# Editing a minibinder against a Pseudomonas DUF596 domain-containing protein

Target sequence: MKISDETYRQIAELGEGFDVNALWLNLAQALSQSGFEERKTLFLQLLRRLLTEGRVKLAADSFLTGSVEEQVDAYLQAFPDEGQLDEDVFWLNSKGECWVPGGLVWCFEDGREVWT

Starting binder: QRKLSKEEQVEKAKEAVEELFGDEADSKFAKAVVLKLENGKGPGPITEEEIRENIERARLEYELWKARQ

In silico complex, binder last:
């Protein structure tokens, strides 16, 4: 189960400068018949690729540390079960708590970093 | 550009949400943007201008989301 290069480029370009919620929703739109587990798997692949390519970094009050794989694993370990993710706001769980390990910081070629 | 304390960041974010979201400042999304900042999951060391820019992008995201519904 893998995102095509074309779909990756489109989702990344549409989400550039926006928070992680935009990535989740754009992925949901691109995967019109996907279930939760498939979407979660592909979201983590998307995040891994963005981190690996240096297009984003993850940060809370400061940048997350560790390898790309460790940071993606942190997202996996924190990820709510189906039905416990808020329908409208990706970083909220059903209790209204912010669950993500960090948000996106977009890194542009001119050196700008846009914190979301 | 003076970097704001976390408390100042939250205060300025709330002000920007009221201004930029208008009658939708009490929406779940707008409240979630402030909550993310309060929990240290949002913007890092930033200025008042950067807070405002962050909220402007959040409002744009919200408007795009509404257009897709």
């Amino acid at each position: 189960m893998k995102i095509s290069d074309e779909t990756y480029r489109q989702i990344a370009e549409l989400g550039e400068g926006f928070d992680v919620n935009a990535l989740w929703l754009n992925l949901a739109q691109a995967l019109s018949q996907s279930g939760f587990e498939e979407r979660k798997t592909l979201f983590l692949q998307l995040l891994r690729r963005l981190l690996t390519e240096g297009r984003v970094k993850l940060a809370a009050d400061s940048f997350l540390t560790g390898s790309v794989e460790e940071q993606v694993d942190a997202y996996l370990q924190a990820f709510p079960d189906e039905g416990q993710l808020d329908e409208d706001v990706f970083w909220l769980n059903s209790k209204g708590e912010c669950w993500v390990p960090g948000g996106l910081v977009w890194c542009f070629e001119d050196g700008r970093e846009v914190w979301t | 550009q003076r970097k704001l304390s976390k408390e100042e960041q939250v205060e300025k974010a709330k002000e920007a949400v009221e201004e930029l979201f208008g009658d939708e400042a009490d929406s779940k999304f707008a409240k979630a943007v402030v909550l993310k900042l309060e929990n240290g999951k949002g913007p890092g060391p930033i200025t008042e201008e950067e807070i405002r820019e962050n909220i402007e992008r959040a409002r744009l995201e919200y408007e795009l989301w509404k257009a897709r519904q």

Every structure and effect here was computed by a structure prediction model, and none was measured.

## Round 1: A32→I and W65→Y

The A32→I, W65→Y variant was predicted to bind less favorably than the starting design, which remained the baseline. On binder helix 2, A32 had nestled against target V89, W91 and L92, its backbone hydrogen-bonded to W91. Isoleucine lost that bond and touched target N21 and W91, suggesting a spot too tight for branching. Y65, on helix 3, leaned more on target L25, and its effect cannot be separated.

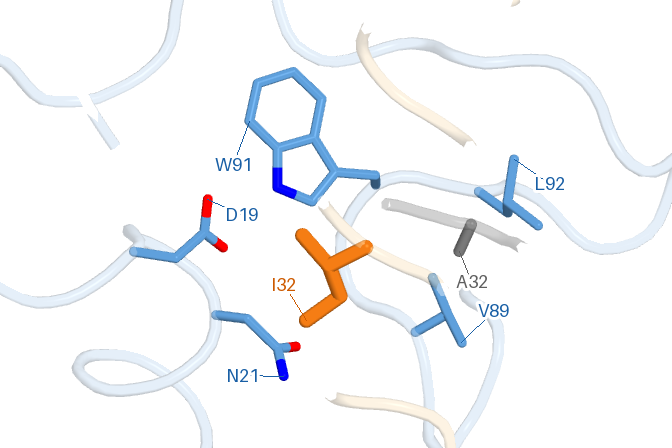
A32→I near target D19, N21, V89, W91 and L92, with the old side chain gray, the new one orange and target residues blue. Dashes in these pictures mark polar contacts in a single prediction; only those that persist from model to model count as bonds in the text.

## Round 2: N39→Q

With N39→Q on helix 2, binding was expected to increase, and this became the baseline. The longer amide hydrogen-bonded to the backbone of target C98, which asparagine had only rested against. That may have outweighed losses elsewhere, including binder K36's salt bridge to target D19.

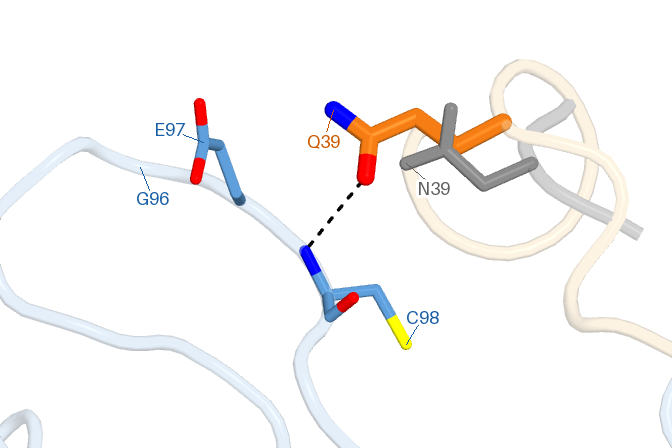
N39→Q beside target G96, E97 and C98.

## Round 3: K28→P

Engineered into the baseline, K28→P loosened predicted binding and was dropped. This helix 2 lysine had formed salt bridges with target D86 and D88. Proline still touched D88, but it has no charge to offer an acidic patch and can distort a helix.

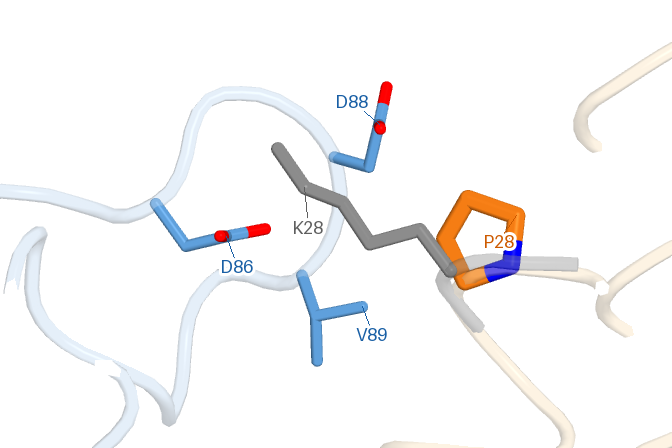
K28→P beside target D86, D88 and V89.

## Round 4: K28→P and K41→G

The K28→P, K41→G variant was predicted to bind far less favorably than the baseline. The model could not place it reliably, so its contacts are unknown. Removing the loop side chain of K41, which had lain against target C98 and bonded to the V100 backbone, plausibly compounded the loss of charge at 28.

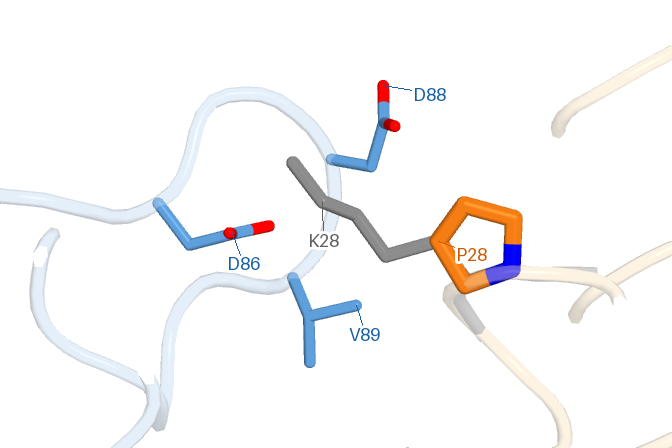
K28→P with target D86, D88 and V89.

## Round 5: E61→K and R68→Q

With E61→K and R68→Q on helix 3, binding was expected to fall far below the baseline. Lysine stayed against target F18 and A22 but lost glutamate's hydrogen bonds to N21 and the A22 backbone. Glutamine at 68 lost the bond to target Q29. These polar links may have mattered more than relieving repulsion between binder E61 and target D19.

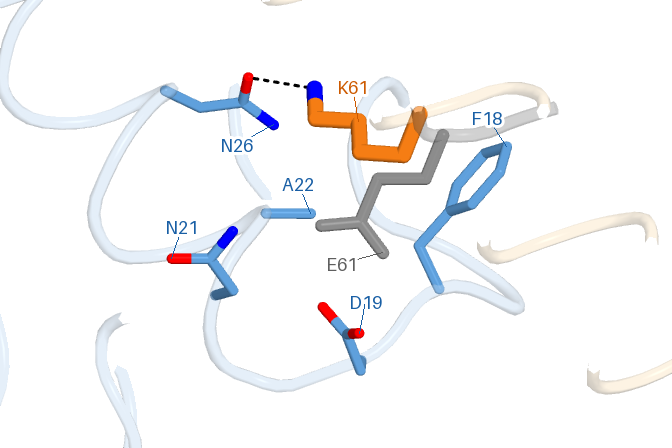
E61→K among target F18, D19, N21, A22 and N26.

## Round 6: L60→K

Introducing L60→K on helix 3 roughly preserved predicted binding, and the baseline stood. Both side chains lay against target F18, so lysine's hydrocarbon stem apparently could stand in for leucine.

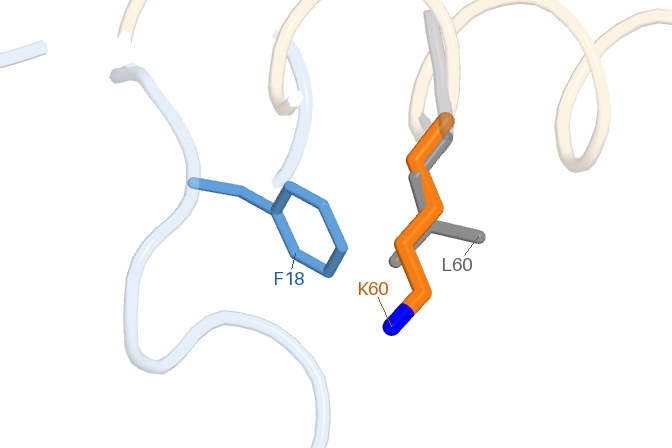
L60→K beside target F18.

## Round 7: L35→Y and R68→N

In the modelled complex, the L35→Y, R68→N variant was predicted to bind far less favorably than the baseline. Tyrosine on helix 2 pressed against target L92, while asparagine kept a hydrogen bond to target Q29. However, binder F29 lost its contact with target W91, and binder A32 its bond there. The bulky ring may have displaced helix 2, though neither edit was tested alone.

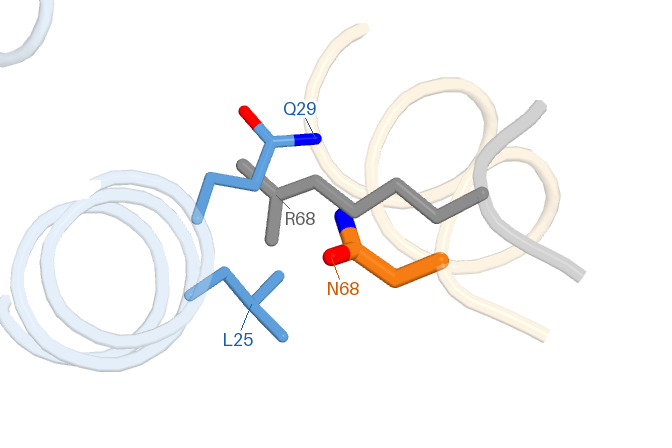
R68→N near target L25 and Q29, with the old binder laid onto the new pose.

## Round 8: K36→F and R57→K

With K36→F and R57→K, binding was expected to decrease from the baseline. On helix 2, phenylalanine kept contact with target W91 and added C98 and V100. On helix 3, position 57 moved from target V114 to G17 and F18. Binder Q39 lost its hydrogen bond to target C98, but the contacts do not clearly explain the decline.

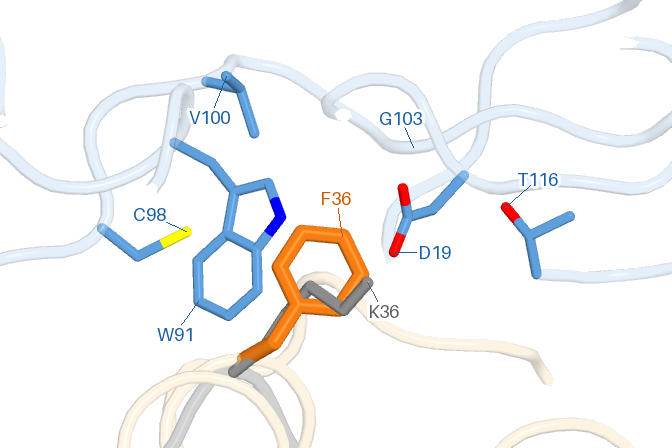
K36→F among target D19, W91, C98, V100, G103 and T116.

## Round 9: L64→Q and W65→Q

Together, L64→Q and W65→Q on helix 3 tightened predicted binding and joined the baseline. Q64 only grazed target F18, which leucine had leaned on, while Q65 kept tryptophan's contact with target L25. Shedding bulk may have let the binder settle differently, since its I46 now met target W115 and its R57 met F18.

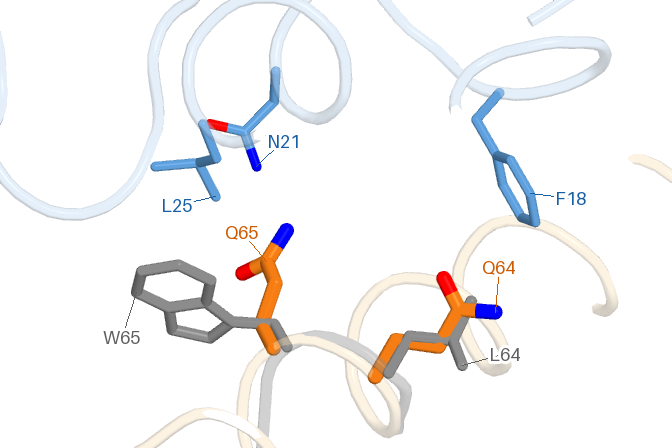
W65→Q and L64→Q near target F18, N21 and L25.

## Round 10: L35→A and E61→Q

The L35→A, E61→Q variant was predicted to bind about as favorably as the baseline and was not kept. Alanine gave up only glancing contacts. Q61 exchanged hydrogen bonds to target N21 and A22 for bonds to D19, while binder Q39 gained contacts with target G96 and E97. These gains perhaps offset contacts lost at target W91.

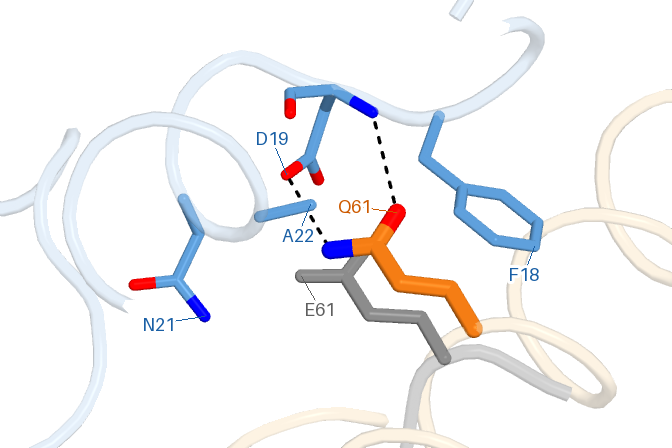
E61→Q among target F18, D19, N21 and A22.

## Round 11: K28→R and Q64→M

With K28→R and Q64→M, binding was expected to stay level, leaving the baseline unchanged. Arginine retained the salt bridges to target D86 and D88, suggesting that either positive side chain suits this patch. Methionine restored contact with target F18 without evident benefit.

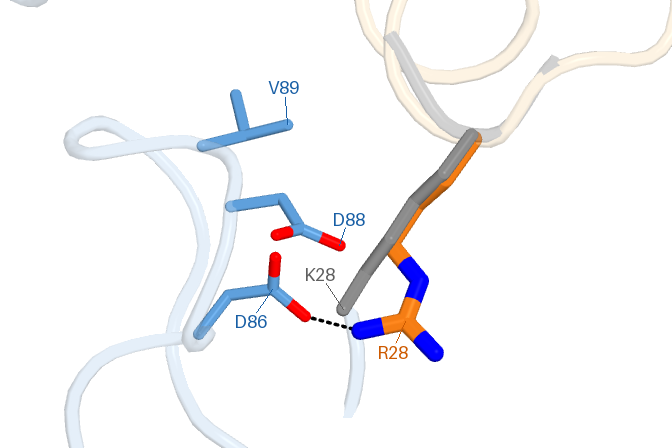
K28→R beside target D86, D88 and V89.

## Round 12: Q39→N and Q64→V

Built into the baseline, Q39→N and Q64→V tightened predicted binding and were carried forward. The restored asparagine rested against target C98, and valine made no lasting target contact. In the loop, binder G40 and K41 gained backbone hydrogen bonds to target D61 and G103, respectively, though binder G42 lost its bond to D61. Because glutamine had been favored in round 2, either valine helped indirectly or the preference at 39 depended on the rest of the binder.

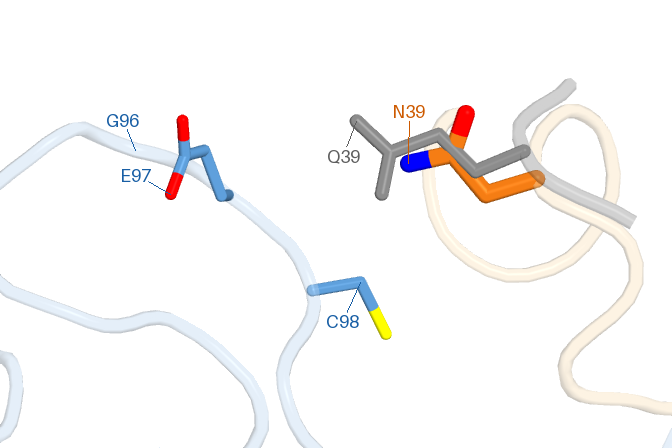
Q39→N beside target G96, E97 and C98.

## Round 13: A32→L and R68→V

The A32→L, R68→V variant was predicted to bind far less favorably than the baseline, and no trustworthy arrangement emerged. Leucine may have crowded alanine's niche at target W91, echoing round 1. Valine's side chain also could not replace arginine's hydrogen bond, by now made to target N26.

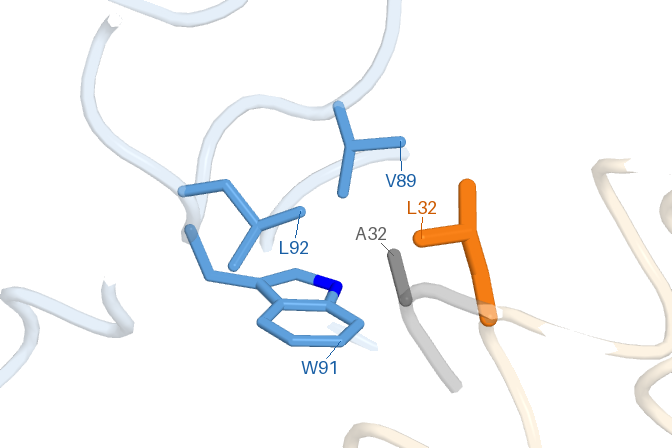
A32→L with target V89, W91 and L92.

## Round 14: E61→L and Q65→R

With E61→L and Q65→R, binding was expected to drop far below the baseline. Leucine still touched target F18 and A22 but lost the hydrogen bonds to N21 and A22, a plausible cause. Arginine's new salt bridge to target D88 did not rescue the pair.

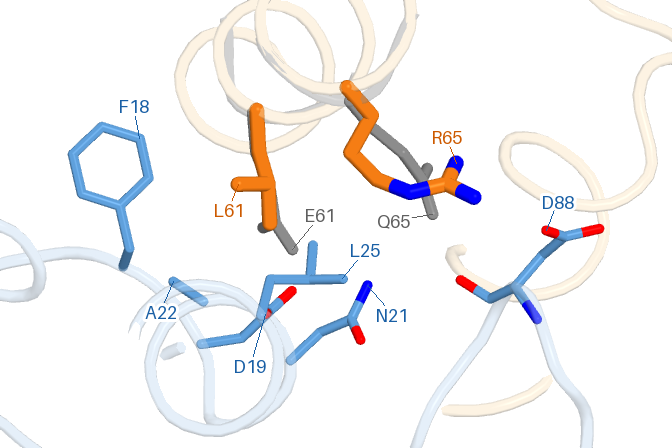
E61→L and Q65→R with target F18, D19, N21, A22, L25 and D88.

## Round 15: Q65→I

Added to the baseline, Q65→I loosened predicted binding. Isoleucine kept the contact with target L25, but binder K41 lost its backbone bond to target G103. The local contacts offer no clear explanation.

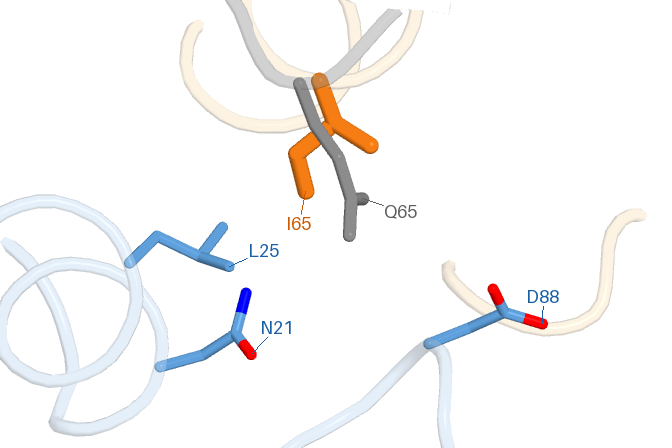
Q65→I near target N21, L25 and D88.

## Round 16: P43→L and R68→Q

The P43→L, R68→Q variant was predicted to bind less favorably than the baseline. The loop proline had sat against target W115 and T116, whereas leucine only brushed the target. Glutamine lost arginine's bond to target N26. A more flexible loop, a shorter reach from 68, or both could be responsible.

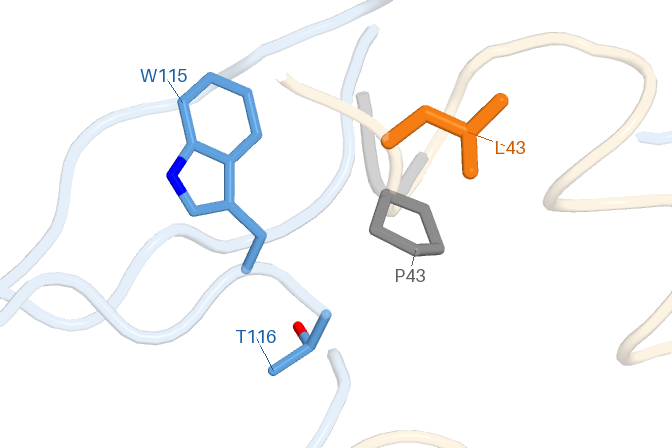
P43→L beside target W115 and T116.

## Round 17: E61→Q

With E61→Q alone, binding was expected to decrease sharply from the baseline. Glutamine again bonded to target D19 instead of N21 and the A22 backbone, suggesting that glutamate's bonds were valuable despite the neighboring negative charge. The same edit had been tolerated in round 10, with different residues at binder positions 35, 39 and 64, so its cost appears to depend on context.

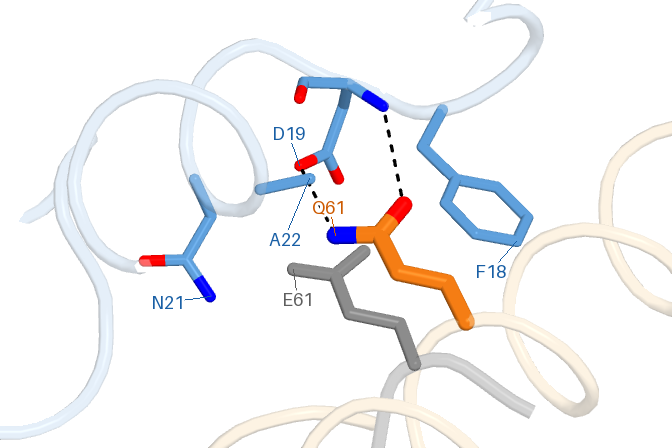
E61→Q with target F18, D19, N21 and A22.

## What this target wants from a binder

The best design came from round 12: QRKLSKEEQVEKAKEAVEELFGDEADSKFAKAVVLKLENGKGPGPITEEEIRENIERARLEYEVQKARQ

It differed from the start only by L64→V and W65→Q, yet its predicted binding was far better, with a confidently modelled interface.

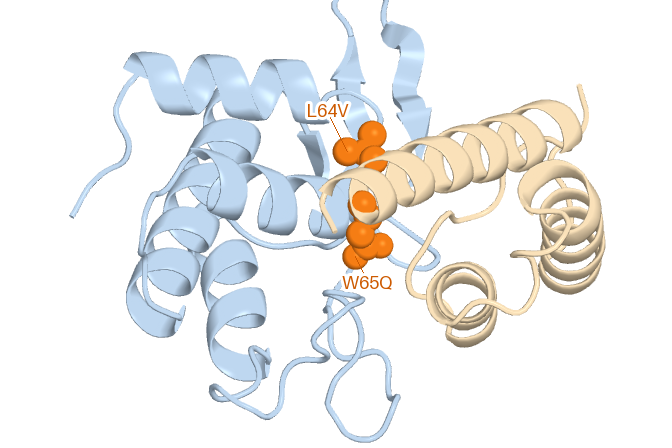
The final complex, with the target pale blue, the binder pale orange and side chains that differ from the start as orange spheres.

On helix 2, the predictions favor a positive side chain at 28 facing target D86 and D88. They also favor a small alanine at 32, which joins binder F29, V33 and K36 around target W91. In the loop, the favored design keeps K41 against target C98 and V100, and P43 against W115 and T116.

On helix 3, the predictions favor glutamate at 61 bonding to target N21 and A22, glutamine at 65 against target L25, and arginine at 68 reaching target N26 and Q29. Position 60 tolerated lysine, and 64 needed no direct contact.

They argue against proline at 28, isoleucine at 65 and replacing glutamate at 61. Bulk at 32 or 35 and shorter side chains at 68 also look unfavorable, although that evidence comes only from paired edits.